# Reshaping a Two-Helix Face Against a Strand-and-Loop Surface

The target is a DUF4402 domain-containing protein from Gammaproteobacteria. DUF stands for "domain of unknown function", and the sequence used here may cover only one domain of the protein.

Target sequence: MKNVSIKNIAKKIALVSATAGLSISMINSASAADESFNASMTLLAPITITETNALSFANTESGQLVDVVTAALDSTAAQFTSTGEPSSAVTGSVVETSIVMTTGSGDVTTKQITVDTWSFGGDMNGSGVATYDGSGDLSNLRVGATAHIEAEDIAGAYAGSATFRVTYN

The binder is a minibinder of 85 residues, and two of its helices, called helix 1 and helix 2 here, face the target.

Starting binder sequence: SNHLTEAEKKANKKERDKLFAEADRLNAKEEVPAQKMKYYRQLIAQNPGGKEGKKNRKIKRKYRKQFFKILKQIKAILAQVKALQ

Computed backbone of the complex, before any changes:
Amino acid sequence: MKNVSIKNIAKKIALVSATAGLSISMINSASAADESFNASMTLLAPITITETNALSFANTESGQLVDVVTAALDSTAAQFTSTGEPSSAVTGSVVETSIVMTTGSGDVTTKQITVDTWSFGGDMNGSGVATYDGSGDLSNLRVGATAHIEAEDIAGAYAGSATFRVTYN
Amino acid sequence: SNHLTEAEKKANKKERDKLFAEADRLNAKEEVPAQKMKYYRQLIAQNPGGKEGKKNRKIKRKYRKQFFKILKQIKAILAQVKALQ
Repeated sequence: MKNVSIKNIAKKIALVSATAGLSISMINSASAADESFNASMTLLAPITITETNALSFANTESGQLVDVVTAALDSTAAQFTSTGEPSSAVTGSVVETSIVMTTGSGDVTTKQITVDTWSFGGDMNGSGVATYDGSGDLSNLRVGATAHIEAEDIAGAYAGSATFRVTYN
Repeated sequence: SNHLTEAEKKANKKERDKLFAEADRLNAKEEVPAQKMKYYRQLIAQNPGGKEGKKNRKIKRKYRKQFFKILKQIKAILAQVKALQ
């Protein structure tokens, strides 16, 4: 019968477990302590953005090396409306540092006008910071820029696109 | 859009964030060819004719092609972002 062998193994396991349990308790000397803490989160209203006016530049005669500026408060500046969290601050920006306007197949350098130097106005300050009103609205986000015309750029209608971004501060 | 699951919305947000981070890296990368284009634009304005003008226009076109290639990559990335809605 294996009762003596099983009993001896169980006795040794119990001794080791009891000794290890007491040793761990005594070695640690420290008590466990618990403290609860609060967690919280605010979910903000999703941001919407709608273009209400496209950016355009004054008509300019070809053959010149010239910069054409549309200021952020010009009537031809880009305009957006936005909805979001009432009374919350946001920052508007243009994702692209630069874009190219083209008058056809975009790989011909004489058919490319670079646009950069984004500027902000209307509901935004010069750094692009704005605050939603009490209804969660912004109605006059304005963006200006500079078009860089090169003397070799051909006459034509140039177009491109940029990406306006609004983020909560 | 309105039929996306919460798992699909989370996955789209993660991919959108990844794509915007790549666009930001490319925005920084375009700085070198943009600065070179500006420099050679100034040299051409100062001396547009002759052998020197021809040389500088050739160099500016080289950097303009590099710059435009980067801008096309950014445009493609932002088109992917738009498609993830």

The target's site combines strands and loops. Nonpolar side chains such as Leu65, Val95, Ile99 and Val100 lie among polar ones such as Thr97, Ser98, Thr109, Gln112 and Thr114. Acidic residues are spread through it: Asp67, Glu96, Asp116, Glu150, Glu152 and Asp153. In the starting model, helix 1 of the binder reaches the target with Asn27, Glu30 and Arg41, while helix 2 uses Lys60, Arg64, Phe67, Phe68, Leu71 and Leu78.

Every structure here is a computed model, and every outcome comes from calculated interface predictions; no affinity was measured. Whether any of these designs really binds is unknown.

Each candidate carries one mutation and is compared with the working design, which is replaced only when a candidate is predicted to bind better.

## Across both helices

The first candidate carries R64K, in helix 2 of the binder. Its predicted binding is essentially unchanged, so the working design stays as it is. Arg64 hydrogen-bonds to the backbone of the target's Thr109 and Gln112. Lys64 keeps both bonds, lies against the same two residues, and adds salt bridges with Glu150 and Asp153. Elsewhere, however, the binder's Arg41 loses its salt bridge with Glu150. Both side chains are long and positively charged, which may be why the swap makes so little difference here.

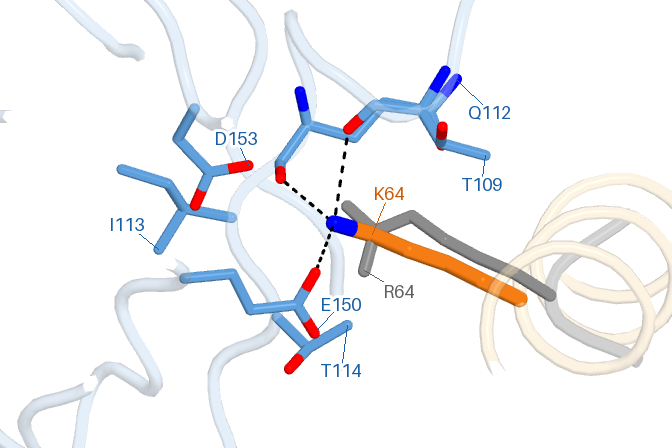
Close-up of R64K, with the old side chain in gray, the new one in orange and target residues including Thr109, Gln112, Glu150 and Asp153 in blue. In every panel, a dashed line is a polar contact in that particular model; some don't hold up in repeat predictions, and the text doesn't count them.

Next comes F20R, in helix 1. This candidate is predicted to bind worse, and it is set aside. Phe20 only grazes the target's Val95 and Arg165 in the working design. With arginine there, the model no longer settles on a trustworthy pose, so there are no new contacts to read. One plausible cause is charge: the mutation puts a positive side chain near the target's own Arg165.

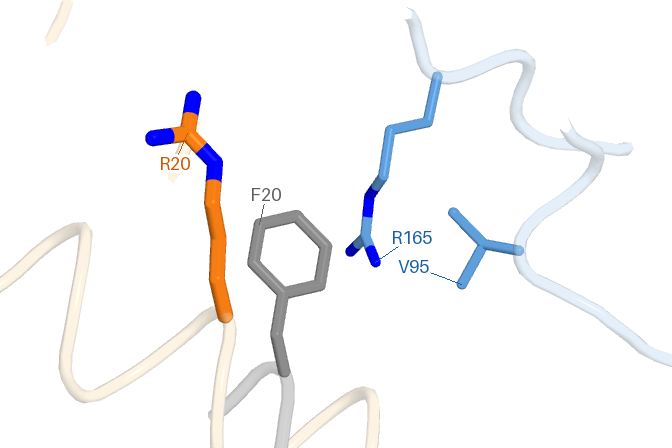
Close-up of F20R, with the target's Val95 and Arg165.

F67R replaces an aromatic residue of helix 2 with a charged one. The calculation favors it by a large margin, and it becomes part of the working design. Phe67 rests against the target's Ser98 and Thr114. Arg67 still lies against Thr114, but it also hydrogen-bonds to Ser98 and forms a salt bridge with Asp116. The contact between the binder's Leu71 and Ile99 disappears, so the gain is not a matter of simply adding contacts everywhere. A likely reason is that a positive, polar side chain suits this polar and acidic patch better than a phenyl ring does.

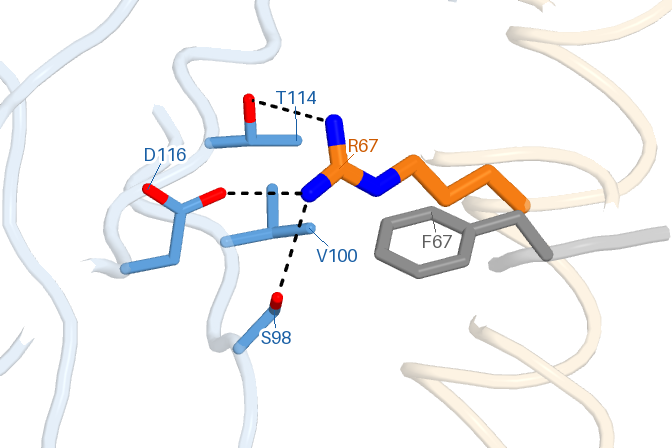
Close-up of F67R, with the target's Ser98, Val100, Thr114 and Asp116.

I74V trims a nonpolar side chain further along helix 2. Predicted binding is about the same, and the mutation is not kept. Both isoleucine and valine make only slight contact with the target's Glu96. Other contacts shift: the binder's Glu30 gains hydrogen bonds to Thr97 and Ser98, and Arg61 gains a salt bridge with Glu152, while Arg64 loses its contacts with Thr109 and Lys72 loses a salt bridge with Asp107. The small change in size, at a place with little contact, probably matters little.

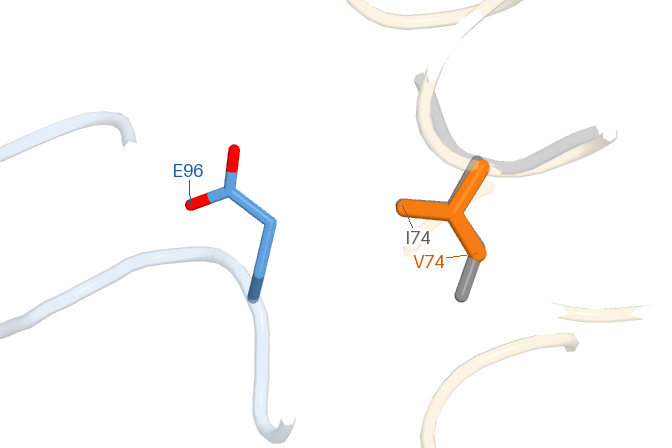
Close-up of I74V, with the target's Glu96.

## Along helix 1

N27V changes a polar residue to a nonpolar one. The candidate is predicted to bind far worse, so asparagine stays. The side chain of Asn27 hydrogen-bonds to the backbone of the target's Val95 and Thr97 and also rests against Thr97. The valine version gives no reliable pose to compare. Still, valine's side chain cannot form hydrogen bonds, and losing that ability is a reasonable explanation for the drop.

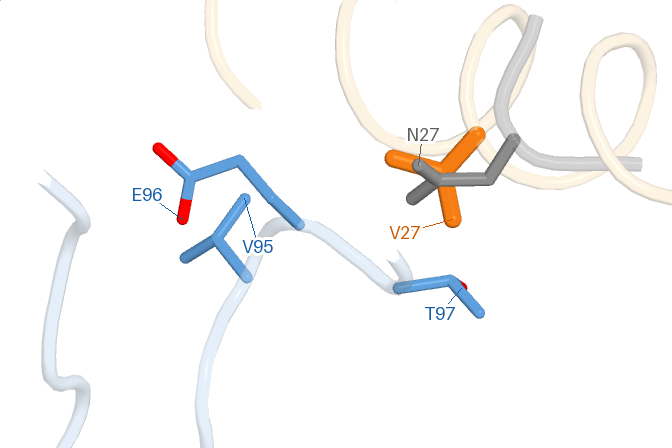
Close-up of N27V, with the target's Val95, Glu96 and Thr97.

R41K keeps a positive charge but changes the group that carries it. It is strongly disfavored by the calculation, and the working design keeps Arg41. That arginine has several roles: it lies against the target's Leu65 and Glu150, forms salt bridges with Asp67 and Glu150, and hydrogen-bonds to the backbone of Ile149. With lysine, the model offers no dependable pose. The result suggests that positive charge alone is not enough here, perhaps because arginine's larger charged group can serve more partners at once.

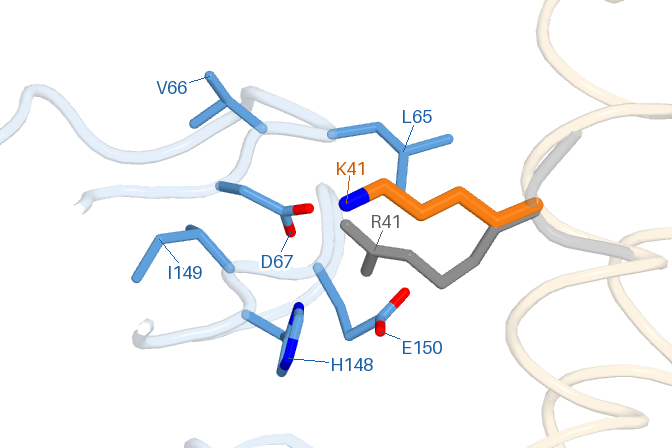
Close-up of R41K, the variant laid onto the earlier design's pose, with target residues including Leu65, Asp67, Ile149 and Glu150.

With F20V, position 20 receives a smaller, nonaromatic side chain. Predicted binding is much reduced, and Phe20 remains. In the current working design, Phe20 lies against the target's Val95. Valine is also nonpolar, yet the model fails to reach a pose worth trusting. The loss of size and of the aromatic ring may be responsible, though without a settled pose this cannot be traced to particular contacts.

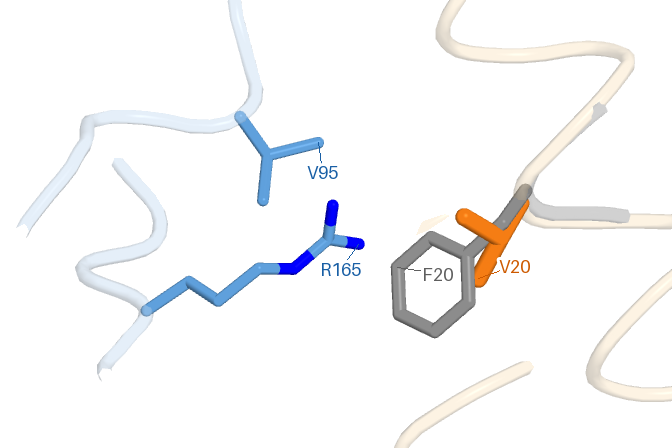
Close-up of F20V, the variant laid onto the earlier design's pose, with the target's Val95 and Arg165.

E30F puts a large aromatic side chain where helix 1 carries a glutamate. The candidate is predicted to bind far worse and is dropped. Glu30 makes only light contact with the target's Thr97 and Ser98, and the phenylalanine version yields no firm pose. A bulky nonpolar group may simply be a poor match for these two polar neighbors.

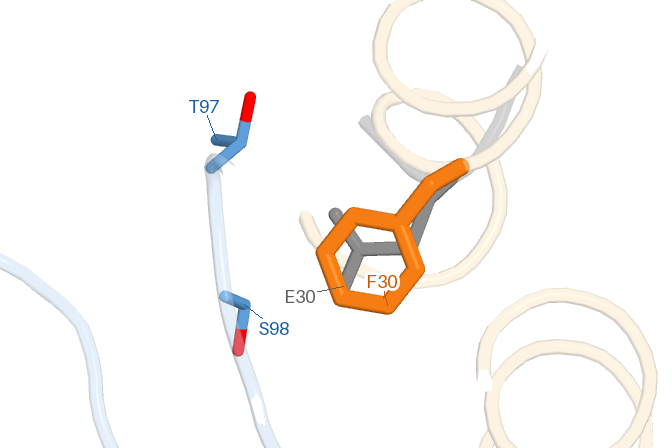
Close-up of E30F, with the target's Thr97 and Ser98.

E30I tests a nonpolar side chain without the ring at the same place. Once again the calculation finds much weaker binding, and Glu30 is retained. The starting contacts are the same light ones, and again no pose emerges with confidence. Since isoleucine is not aromatic, the shared nonpolar character of the two replacements is a more likely problem than the ring itself.

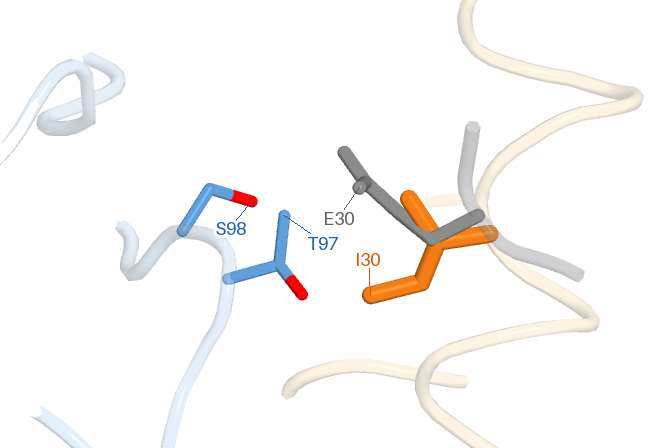
Close-up of E30I, with the target's Thr97 and Ser98.

R41Q returns to position 41, this time removing the charge. Predicted binding falls sharply, so arginine stays in the working design. Here the pose can be read. Gln41 still lies against the target's Leu65, but the salt bridges with Asp67 and Glu150 are gone, as is the hydrogen bond to the backbone of Ile149. Nearby, the binder's Ile44 loses contact with Leu65, and Lys60 loses its salt bridge with Glu152, though Arg61 gains one with that residue. A neutral side chain cannot replace arginine's salt bridges, which probably accounts for much of the loss.

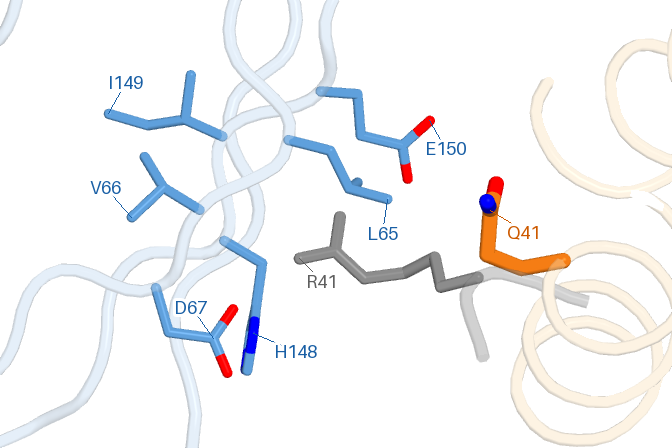
Close-up of R41Q, with target residues including Leu65, Asp67, Ile149 and Glu150.

## Along helix 2, with returns to position 20

L71V shortens a nonpolar side chain in helix 2. The calculation finds no meaningful difference, and leucine is kept. Leu71 lies against the target's Ser98 and Val100; Val71 touches Ile99 and Val100 instead. The binder's Asn27 and Glu30 gain hydrogen bonds to Thr97 and Ser98 respectively, while Arg64 loses its contacts with Thr109 and Arg67 its bond to Ser98. Both side chains are nonpolar, which may explain why the exchange is tolerated.

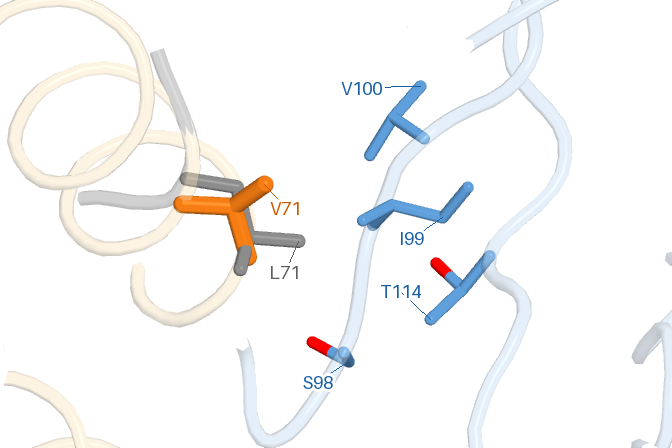
Close-up of L71V, with the target's Ser98, Ile99, Val100 and Thr114.

F20H keeps a ring at position 20 but makes it smaller and more polar. This candidate is predicted to bind worse, and Phe20 stays. The contact with the target's Val95 is replaced by a hydrogen bond to Arg165. That new bond evidently does not compensate in the prediction, possibly because histidine offers less nonpolar surface than phenylalanine.

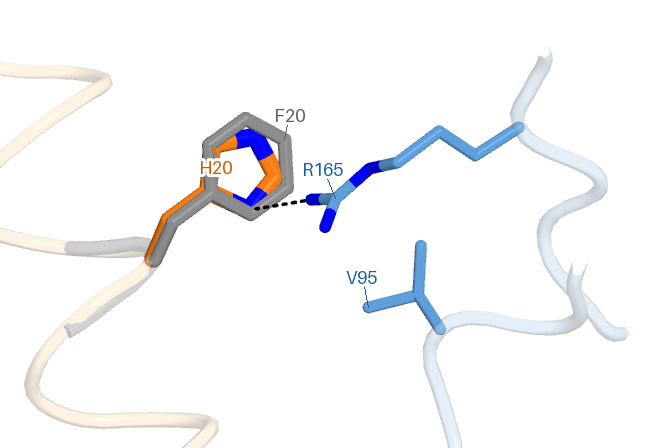
Close-up of F20H, with the target's Val95 and Arg165.

K75Q exchanges a charged side chain for a neutral one on helix 2. It is predicted to bind better, and the working design now includes it. Neither Lys75 nor Gln75 has a steady contact with the target, and the only listed change at the interface is a loss: Arg64 no longer rests against Thr109. The contacts therefore do not explain the improvement.

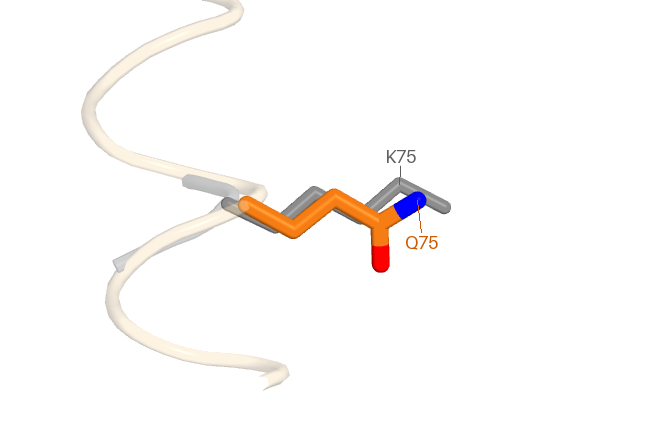
Close-up of K75Q, where no target residue is close enough to be drawn.

F68N replaces a large aromatic side chain with a small polar one. The outcome is a large drop in predicted binding, and Phe68 remains. It lies against the target's Val100, Asp107 and Gln112, whereas Asn68 has only a hydrogen bond to Gln112. The binder's Arg67 also loses its hydrogen bond to Ser98 and its salt bridge with Asp116, and Lys60 loses its salt bridge with Glu152. Asparagine's smaller, polar side chain is probably a poor substitute for the broad nonpolar contact, although the losses at neighboring positions may contribute too.

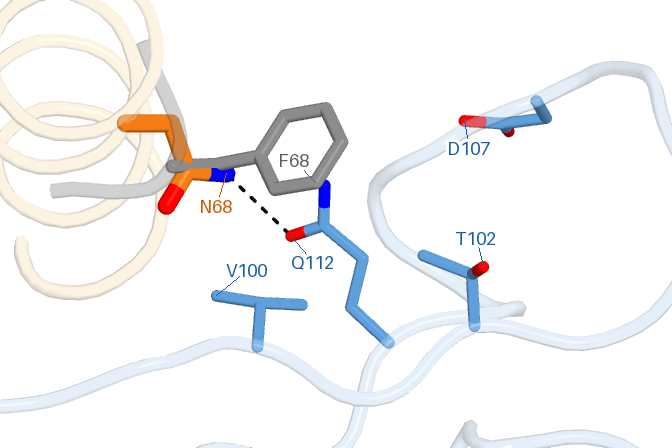
Close-up of F68N, with the target's Val100, Thr102, Asp107 and Gln112.

L78R introduces a positive charge near the target's Glu96. The candidate is predicted to bind far worse, and leucine is retained. On paper the new side chain does a great deal: Arg78 forms a salt bridge with Glu96, hydrogen-bonds to Ser161, Ala162 and Thr163, and lies against Ala162. Yet position 78 loses its contact with Val95, and so does the binder's Phe20. Losing nonpolar contact around Val95 may cost more than the polar gains return, but the contacts do not settle the question.

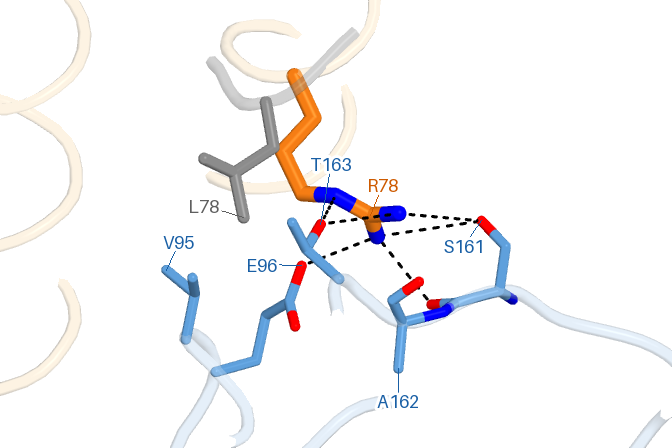
Close-up of L78R, with the target's Val95, Glu96, Ser161, Ala162 and Thr163.

R64K appears again, now on a working design that contains Arg67 and Gln75. This time it is predicted to bind better, and Lys64 is carried forward. It keeps the hydrogen bonds to the backbone of the target's Thr109 and Gln112, the contact with Glu150 and the salt bridge with Asp153. It gives up the salt bridge with Glu152 but gains contact with Thr109 and Gln112. That closer fit may help, but similar contacts brought no improvement on the starting design, so the surrounding sequence seems to matter.

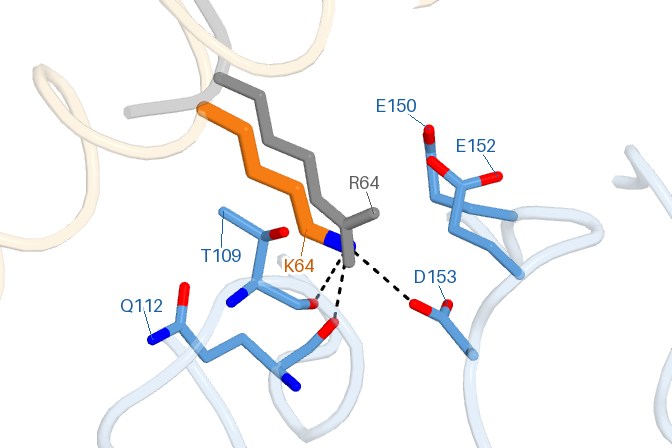
Close-up of R64K in the later working design, with the target's Thr109, Gln112, Glu150, Glu152 and Asp153.

R67H tests a shorter ring-bearing side chain at position 67. Predicted binding is far worse, and Arg67 stays. His67 keeps its contact and hydrogen bond with the target's Thr114, but loses the hydrogen bond to Ser98 and the salt bridge with Asp116. Histidine is shorter than arginine and often uncharged near neutral pH, so it is likely a weaker partner for the acidic residue.

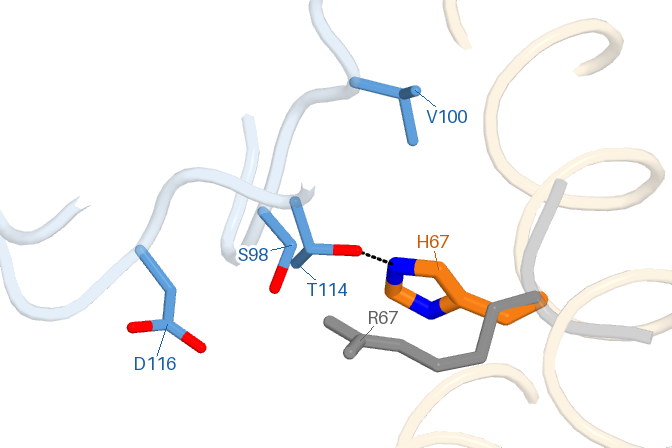
Close-up of R67H, with the target's Ser98, Val100, Thr114 and Asp116.

F20Y adds a hydroxyl group to the ring at position 20. Its predicted binding matches that of the working design, so phenylalanine is kept. Phe20 lies against the target's Val95 and Arg165, while Tyr20 keeps only the contact with Arg165. Retaining a large aromatic ring may be what makes this change tolerable.

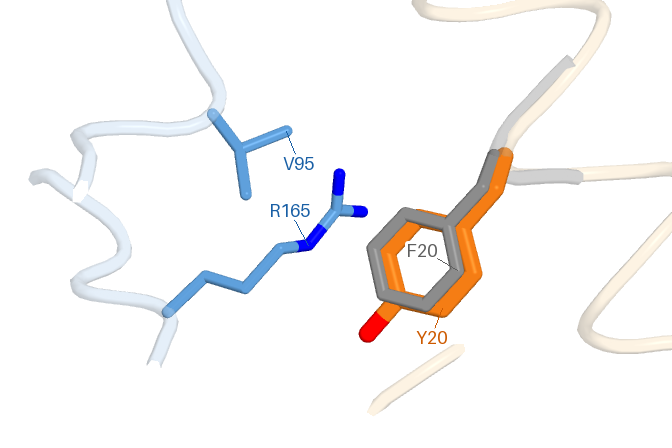
Close-up of F20Y, with the target's Val95 and Arg165.

The overall best is therefore the starting design with F67R, K75Q and R64K, and it is predicted to bind far better than the start.

Final binder sequence: SNHLTEAEKKANKKERDKLFAEADRLNAKEEVPAQKMKYYRQLIAQNPGGKEGKKNRKIKRKYKKQRFKILKQIQAILAQVKALQ

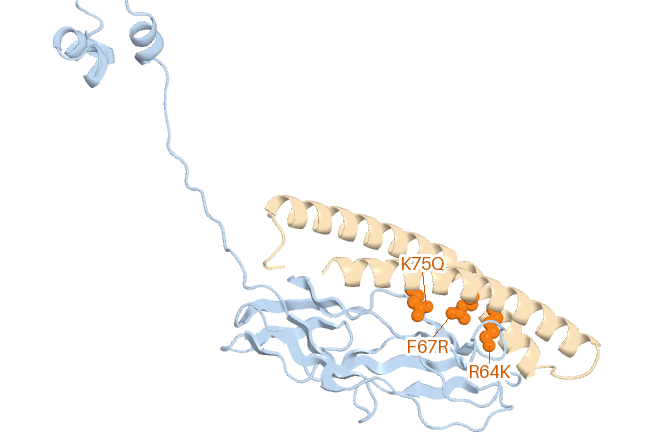
The whole final complex, with the target in pale blue, the binder in pale orange and the side chains that differ from the start as orange spheres.

## What this target wants from a binder

The predictions favor a binder that matches the site's mixed character, patch by patch. On helix 1, position 41 calls for arginine: neither lysine nor glutamine is an adequate substitute beside Asp67, Glu150 and the backbone of Ile149. Position 27 favors asparagine, which can hydrogen-bond to the backbone of Val95 and Thr97. Position 20 favors a large aromatic side chain, either phenylalanine or tyrosine; valine, histidine and arginine all do worse. At position 30, glutamate is better kept than replaced by a bulky nonpolar residue.

On helix 2, position 67 favors arginine, which can engage Ser98, Thr114 and Asp116 together. Position 68 favors phenylalanine over asparagine beside Val100, and position 78 favors leucine over arginine beside Val95, even though arginine finds an acidic partner there. Positions 71 and 74 tolerate valine. Position 64 needs a long, positive side chain, with lysine preferred only in the later sequence context. The benefit of glutamine at position 75 is predicted but unexplained, so it is a weak basis for a general rule.

The broader lesson is to place positive charge where it meets acidic residues without giving up needed nonpolar contact. A new salt bridge or hydrogen bond is not enough by itself to predict an improvement.